The target is an SCP domain-containing protein from Mycobacterium, and the binder is a 69-residue miniprotein.

Target sequence: MYSGVNQLRQGCGPITDDPRLTEAAQRHADDMLRSGVSGHIGSDGSSPQARIAQAGYRSRSTGEIVFWGTGSAANPREALDMWMQSPPHRAIILNCAFNAGGFATARDGNKMTVVGDFAAS

Starting binder sequence: MDEYSYRVEVSEDPHYPGYPWRAVVVLRRRRPGESVDDKQGSPDRFRSRAEAERYGLRLAARRLRRALR

Predicted starting complex, target first:
């Protein structure tokens, strides 16, 4: 996942991994898997910015990408394709102002959830 | 022989007032005595059912092409 996103960002330079952004991403990926929420708003009403701040990362500029899939759709290639077909998520991936990121995947036996959180530091 | 079909499930998500519509892409694979549905969710939300459906159908067509290769 991380390498696929950075490959798409060749014109911007790579995202540097930050454990606080990864923590925020993991929280939402786990929430999506367990509660069945499927967008950016967590089951507790939390926004991506709130989760990122609660993980200790402060930025005025953040973005989030999310994906879920079951069976043969539970793979990183399907996530990348869906994001690049979504104008808002494509804009997040290609935003050159973002230089920090964190990615998380959660799985049970059949379902995969993926969250990527981005920030300008 | 395996048969593939797709459909788009469109529904409202109450977490997103003003843009509640979402699409779920479903790929169905049929074998003798077996049918399996694989699903994936668009992260996008839309103002209308029709917008969500059009978006989902475009994604479903892309998903089917990958399944057939």
């Amino acid at each position: 996942m991380y390498s696929g996103v950075n490959q798409l960002r060749q014109g911007c330079g790579p995202i540097t991994d930050d454990p606080r952004l990864t923590e925020a991403a993991q929280r939402h990926a786990d929430d999506m898997l367990r509660s069945g929420v499927s967008g950016h708003i967590g089951s507790d009403g939390s926004s991506p910015q709130a989760r990122i701040a609660q993980a200790g990362y402060r930025s005025r500029s953040t973005g989030e990408i999310v994906f879920w899939g079951t069976g043969s759709a539970a793979n990183p290639r399907e996530a990348l394709d869906m994001w690049m077909q979504s104008p808002p998520h494509r804009a997040i991936i290609l935003n050159c102002a973002f230089n920090a990121g964190g990615f998380a995947t959660a799985r049970d036996g059949n379902k995969m959830t993926v969250v990527g959180d981005f920030a300008a530091s | 022989m395996d048969e593939y079909s797709y459909r788009v499930e469109v529904s409202e998500d109450p977490h997103y007032p003003g843009y509640p519509w979402r699409a779920v892409v479903v790929l169905r694979r049929r074998r003798p005595g077996e049918s399996v549905d694989d699903k994936q969710g668009s992260p996008d939300r839309f103002r209308s059912r029709a917008e969500a459906e059009r978006y989902g159908l475009r994604l479903a067509a892309r998903r089917l092409r990958r399944a057939l290769r």

The binder's third strand lies alongside a target strand, with Lys39 and Gly41 making backbone hydrogen bonds to target Thr70 and Trp68. Arginines on the binder's helix face target Glu78, Asp81 and Gln85, while the binder's Tyr16, Arg22 and Arg45 meet the target loop from Ser38 to Ile41.

All structures and effects on binding described here come from computation, not experiment. Each variant is made from, and compared with, the working design, meaning the best binder so far. Residues belong to the binder unless marked as the target's.

Problem: What happens when Gln40 is changed to Arg?

Solution: The variant is a poorer predicted binder and is dropped. Gln40, on the third strand, rests against target Phe67, Ala73 and Met82. Arginine adds salt bridges to target Glu78 and Asp81 but leaves Ala73, and the binder's Leu59 loses target Met82. The new charge pairs apparently do not repay the disturbed packing.

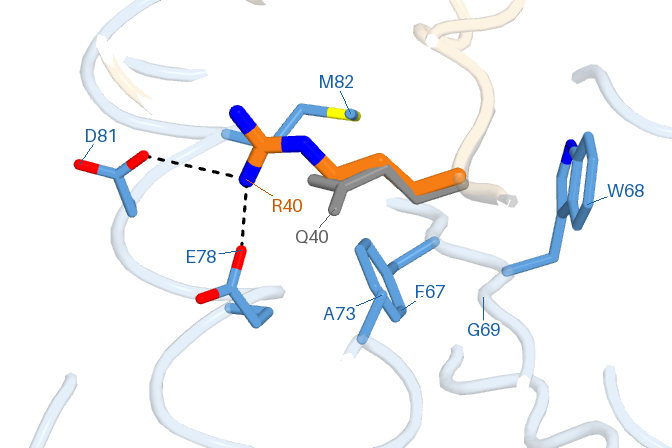
Gln40 to Arg, with the old side chain in gray, the new one in orange, and target residues including Phe67, Glu78, Asp81 and Met82 in blue. These views use one predicted model apiece and draw its polar contacts as dashes; the discussion ignores those that don't recur across predictions.

Problem: How does the design respond to Ser42 to Lys?

Solution: This substitution is predicted to be very harmful. Ser42 sits just past the third strand, against target Met82. With lysine, the binder can no longer be placed reliably on the target, perhaps because a long, charged side chain has no room here. Serine stays.

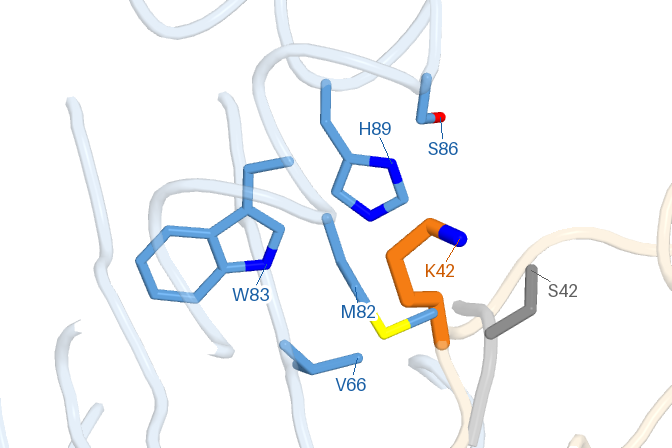
Ser42 to Lys, near target Val66, Met82, Trp83 and His89.

Problem: What is the joint effect of Tyr16 to Asn and Arg45 to Thr?

Solution: The pair is predicted to be harmful and is discarded. Tyr16 hydrogen bonds to the backbone of target His40 and Ile41 and leans on Ile41, while Arg45 bonds to target Ser38. Neither replacement keeps a lasting contact. Both loop positions probably need more reach, though their separate costs are unknown.

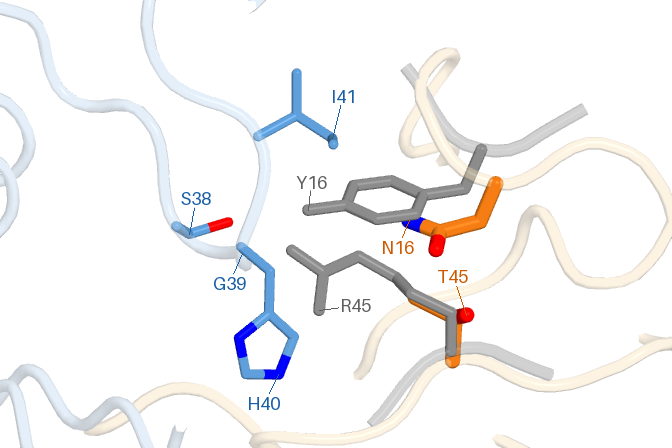
Tyr16 to Asn and Arg45 to Thr, beside target Ser38, His40 and Ile41.

Problem: What does Tyr55 to Phe do in the helix?

Solution: It gives a better predicted binder, which becomes the working design. Tyrosine only grazes target Met82, Gln85 and Ser86, whereas phenylalanine settles against Ser86. Removing the hydroxyl may let the ring fit more closely without burying an unpaired polar group.

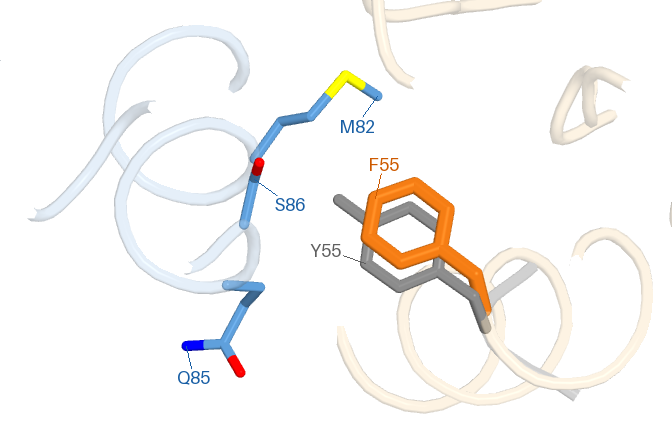
Tyr55 to Phe, with target Met82, Gln85 and Ser86.

Problem: Does Arg69 to Gln, at the binder's C terminus, make a difference?

Solution: The change is predicted to be helpful and is carried forward. Neither residue has a stable contact with the target, so direct interactions do not explain the gain. Elsewhere, Gln40 acquires a hydrogen bond to target Glu78, which may contribute.

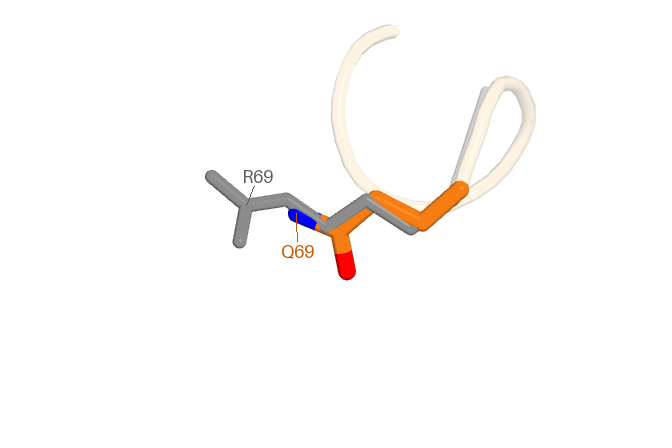
Arg69 to Gln, with no target residue close enough to be drawn.

Problem: What follows from changing Asp44 to Glu?

Solution: The result is a much poorer predicted binder, so aspartate stays. In the loop after the third strand, glutamate preserves the hydrogen bond to target Ser86 and adds contact with target Pro88, but Gln40 loses its bond to target Glu78. Since the charge is unchanged, the extra length is the likely difficulty.

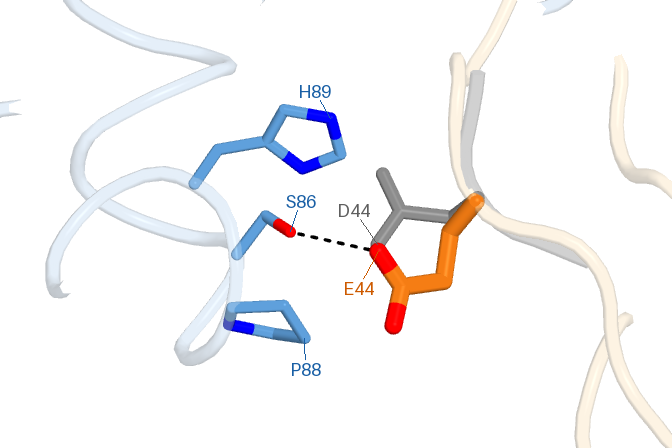
Asp44 to Glu, near target Ser86, Pro88 and His89.

Problem: How does His15 to Arg fare?

Solution: It is predicted to be harmless, but brings no clear gain and is not adopted. This loop histidine skims target Val37 and Ile41. Arginine lies more firmly against Ile41, a contact at the rim of the interface that seems to count for little.

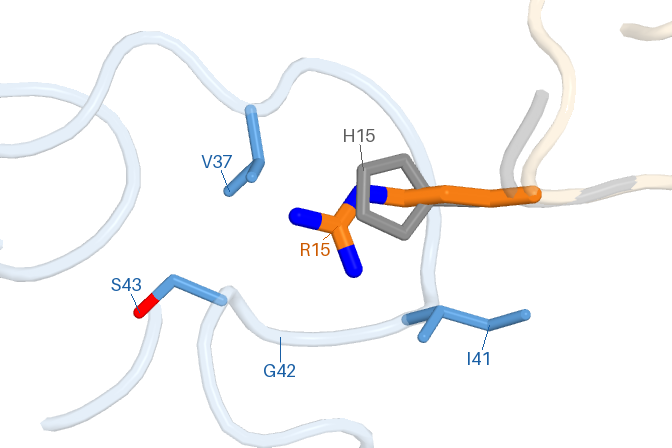
His15 to Arg, beside target Val37 and Ile41.

Problem: What comes of changing Asp38 to Arg?

Solution: The variant is a far poorer predicted binder and is set aside. Asp38, on the third strand, fits against target Thr70, Gly71 and Ser72, hydrogen bonding to that serine's backbone and side chain. With arginine, no dependable binding arrangement emerges. A bulky hydrogen bond donor probably cannot replace a compact acceptor here.

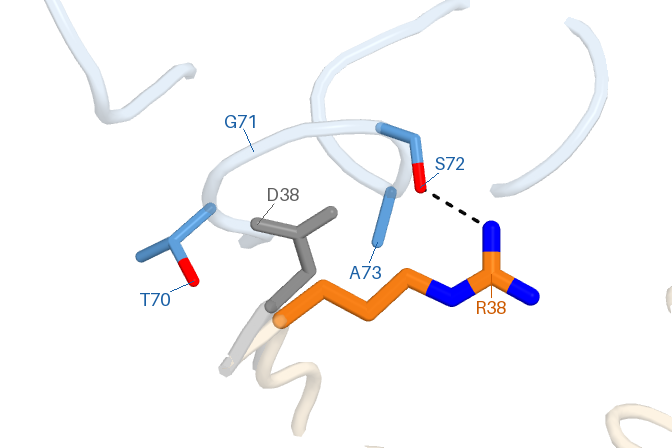
Asp38 to Arg, with target Thr70, Gly71 and Ser72.

Problem: What is the effect of Arg62 to Tyr?

Solution: This helix substitution is predicted to be very harmful and is rejected. Arg62 forms a salt bridge with target Asp81 and lies against target Gln85. Tyrosine touches both but carries no charge, and the bond from Gln40 to target Glu78 also disappears. Contact alone seems a poor replacement for charge pairing.

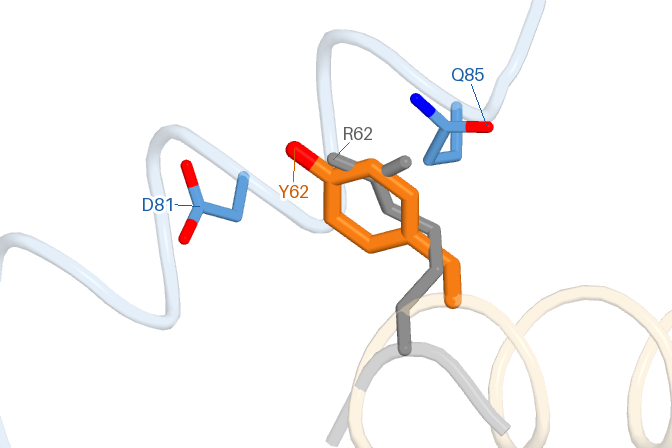
Arg62 to Tyr, facing target Asp81 and Gln85.

Problem: One helical turn along, what does Arg66 to Met do?

Solution: It makes a much poorer predicted binder, and arginine is retained. Arg66 forms salt bridges with target Glu78 and Asp81. Methionine holds no persistent contact, and Gln40 again loses its bond to target Glu78. This acidic patch appears to need a positive partner, which a long neutral chain cannot supply.

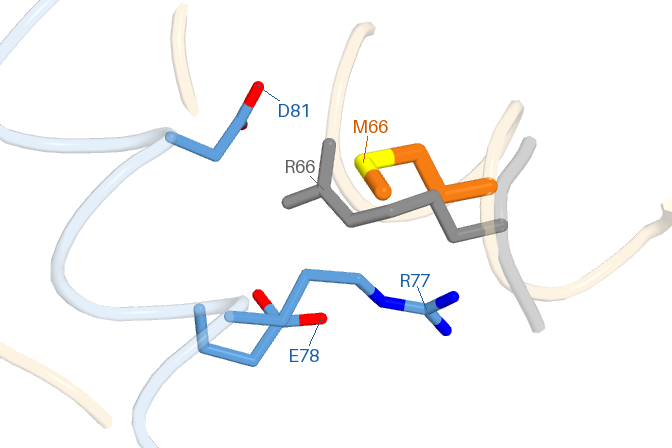
Arg66 to Met, near target Arg77, Glu78 and Asp81.

Problem: How does Gln40 to Met compare with the working design?

Solution: The substitution is predicted to be harmful and is not kept. Methionine still meets target Phe67 and Ala73, but gives up the contact with target Met82 and the hydrogen bond to target Glu78. Arg66 also comes close to the like charge of target Arg77. Glutamine seems to combine fit and polarity better than either methionine or arginine.

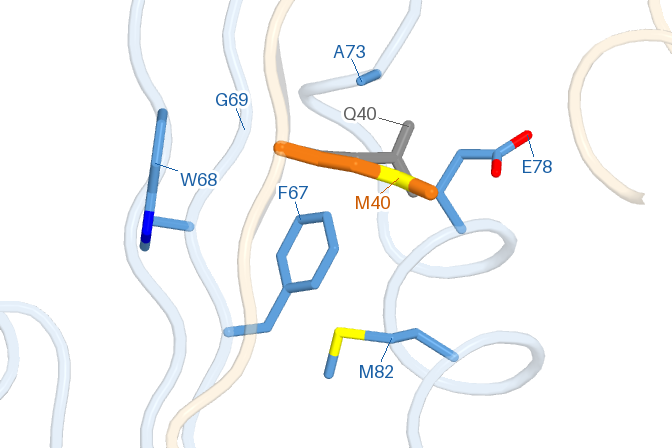
Gln40 to Met, among target Phe67, Ala73, Glu78 and Met82.

Problem: What happens with Pro43 to Gly?

Solution: This variant is a better predicted binder and takes over as the working design. The loop proline touches target Gly39, His40, Val66 and His89. Glycine trades that packing for a backbone hydrogen bond with Val66, plausibly because it is flexible and has the amide hydrogen that proline lacks. Tyr16 also gains target Gly39, and Phe55 picks up target Met82 as Gln40 leaves it.

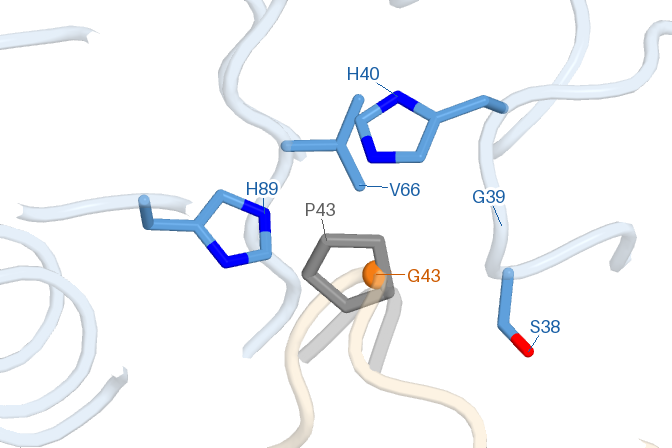
Pro43 to Gly, with target Gly39, His40, Val66 and His89.

Problem: What does Arg66 to Leu do to this design?

Solution: Leucine is predicted to be harmful, so arginine remains. The salt bridges to target Glu78 and Asp81 give way to a glancing contact with Asp81. As with methionine, a hydrophobic side chain seems ill suited to these carboxylates.

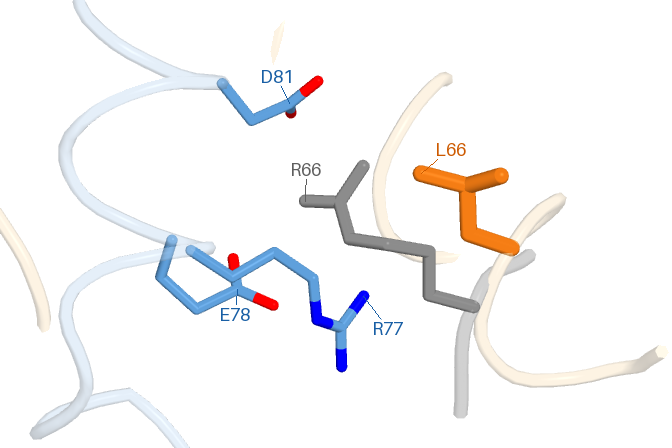
Arg66 to Leu, near target Arg77, Glu78 and Asp81.

Problem: How do Asp44 to Gln and Arg66 to Gln fare together?

Solution: They yield a poorer predicted binder, and neither is kept. Asp44 now hydrogen bonds to target Ser86 and His89; glutamine keeps the former, loses the latter and touches target Pro88. Gln66 only brushes target Glu78 and Asp81, and packing around target Met82 and Gln85 shifts. The lost salt bridges could explain the decline, but Gln44 may share in it.

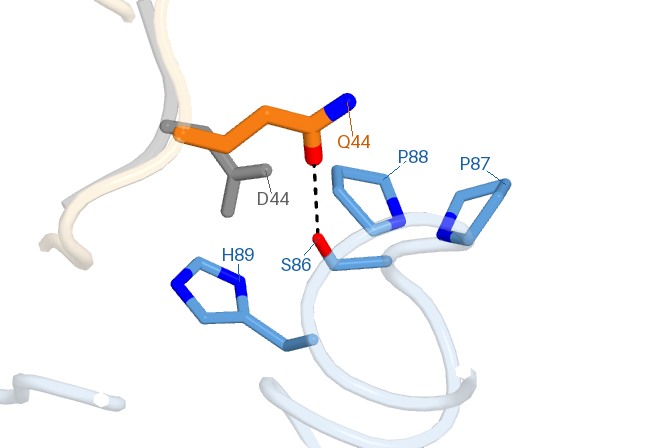
Asp44 to Gln, beside target Ser86, Pro88 and His89.

Problem: What results from combining Ser42 to Pro with Arg58 to Ala?

Solution: The combination is predicted to be very harmful and is dropped. Proline keeps serine's contact with target Met82, but alanine in the helix loses Arg58's hydrogen bonds to target Gln85. Asp38 also parts from target Thr70, and Phe55 from target Met82. A stiffened loop, the missing bonds or both could be responsible.

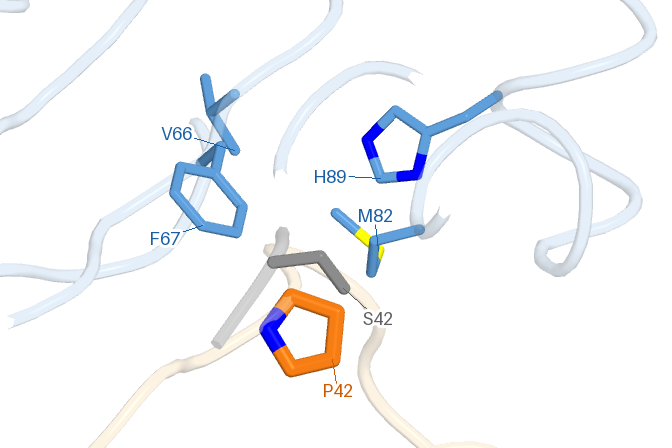
Ser42 to Pro, with target Val66, Phe67, Met82 and His89.

Problem: With Gly43 now in place, what does His15 to Arg do?

Solution: Again it is predicted to be harmless, with no real benefit, and the working design is unchanged. Histidine's faint contact with target Ile41 is replaced by arginine resting on target Val37. This peripheral position appears to accept either residue.

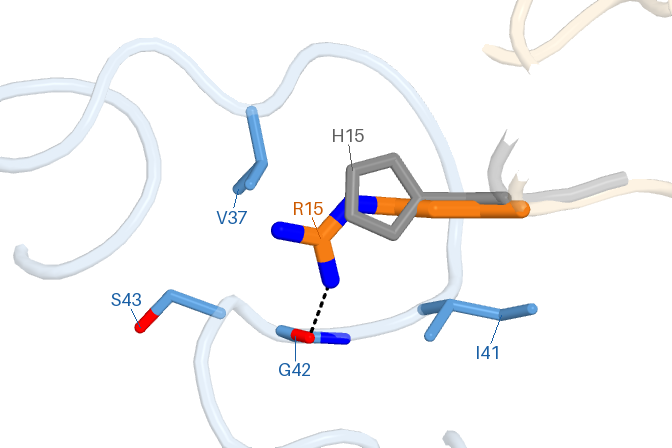
His15 to Arg, near target Val37, Ile41, Gly42 and Ser43.

Problem: What if Tyr6 to Val accompanies His15 to Arg?

Solution: Together they are predicted to be helpful, and both enter the working design. Position 6, on the first strand, has no sustained target contact before or after. Arg15 lightly touches target Val37, Gly42 and Ser43 as well as Ile41, and target Met82 passes from Phe55 back to Gln40. Since Arg15 alone changes little, Val6 probably matters, by itself or with Arg15, but the contacts do not show how.

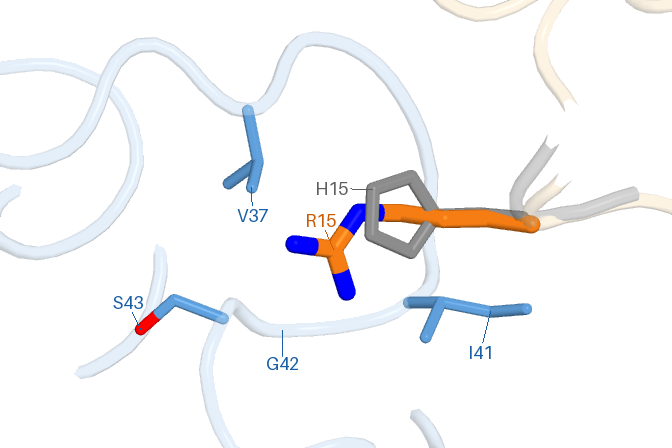
His15 to Arg, alongside target Val37, Ile41, Gly42 and Ser43.

Problem: What is the outcome of Gly41 to Arg together with Arg58 to Gln?

Solution: A far poorer predicted binder results, and it is discarded. Arg41 keeps the backbone bond to target Trp68 and lies against it and target Ser38, while Val24 loses its hold on that tryptophan. Gln58 bonds to the side chain of target Gln85 instead of its backbone. Contacts gained by Gly43 and Asp44 with target Val66 and His89 do not compensate. Crowding at the paired strands is a plausible cause, though neither substitution is tested alone.

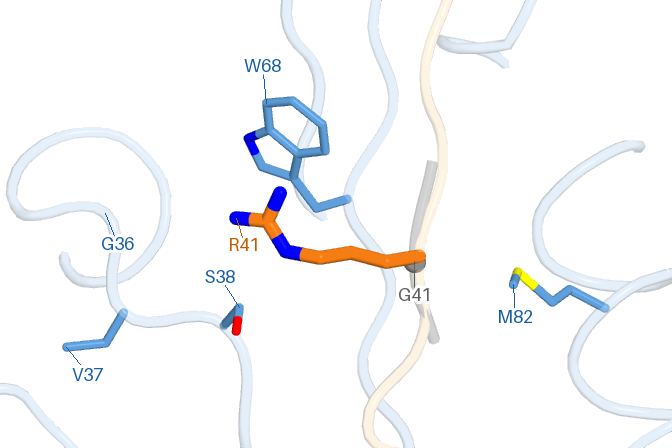
Gly41 to Arg, with target Ser38, Trp68 and Met82.

Problem: How does the design take Asp38 to Glu?

Solution: The substitution is predicted to be harmless but no improvement, so aspartate stays. Glutamate loses contact with target Thr70, yet still meets target Gly71 and keeps the hydrogen bonds to target Ser72. Set beside the arginine variant, this suggests that the carboxylate matters more here than its exact reach.

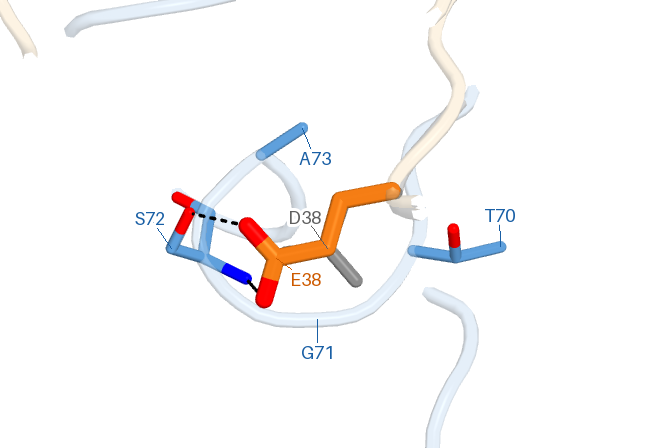
Asp38 to Glu, beside target Thr70, Gly71 and Ser72.

The best design overall carries Tyr6 to Val, His15 to Arg, Pro43 to Gly, Tyr55 to Phe and Arg69 to Gln. It is a far better predicted binder than the starting design, and its interface is modelled with confidence.

Final binder sequence: MDEYSVRVEVSEDPRYPGYPWRAVVVLRRRRPGESVDDKQGSGDRFRSRAEAERFGLRLAARRLRRALQ

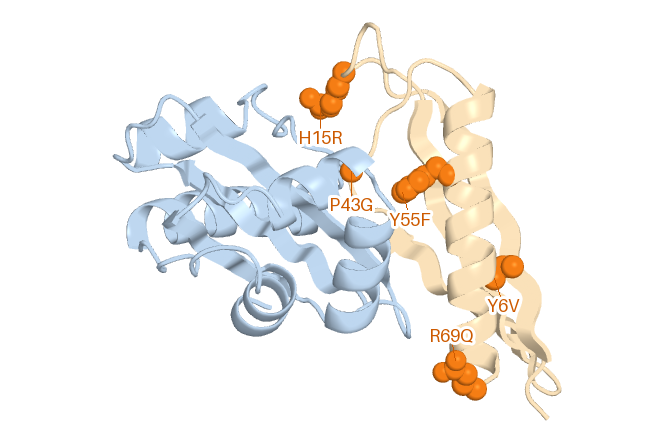
The whole final complex, with the target in pale blue, the binder in pale orange and the side chains that differ from the start as orange spheres.

The predictions favor a binder that pairs its strand with target Trp68 and Thr70 through the backbone of Lys39 and Gly41. Around that pairing, they favor an acidic residue at 38 for target Ser72, glutamine at 40 between target Phe67, Met82 and Glu78, and the short aspartate at 44 for target Ser86 and His89. Small residues appear to suit positions 41 to 43. Glycine is preferred to proline at 43, although its bond to target Val66 does not persist in the final model.

On the helix, the predictions favor phenylalanine at 55 and arginines at 62 and 66, which join Arg63 in facing target Glu78 and Asp81. Tyr16, Arg45 and Arg58 look worth keeping for their hydrogen bonds, though the evidence comes only from paired substitutions. Positions off the interface, such as 6 and 69, can also matter. The changes to avoid are neutral residues at 62 or 66, long positive side chains at 38, 40, 42 and probably 41, and extra length at 44.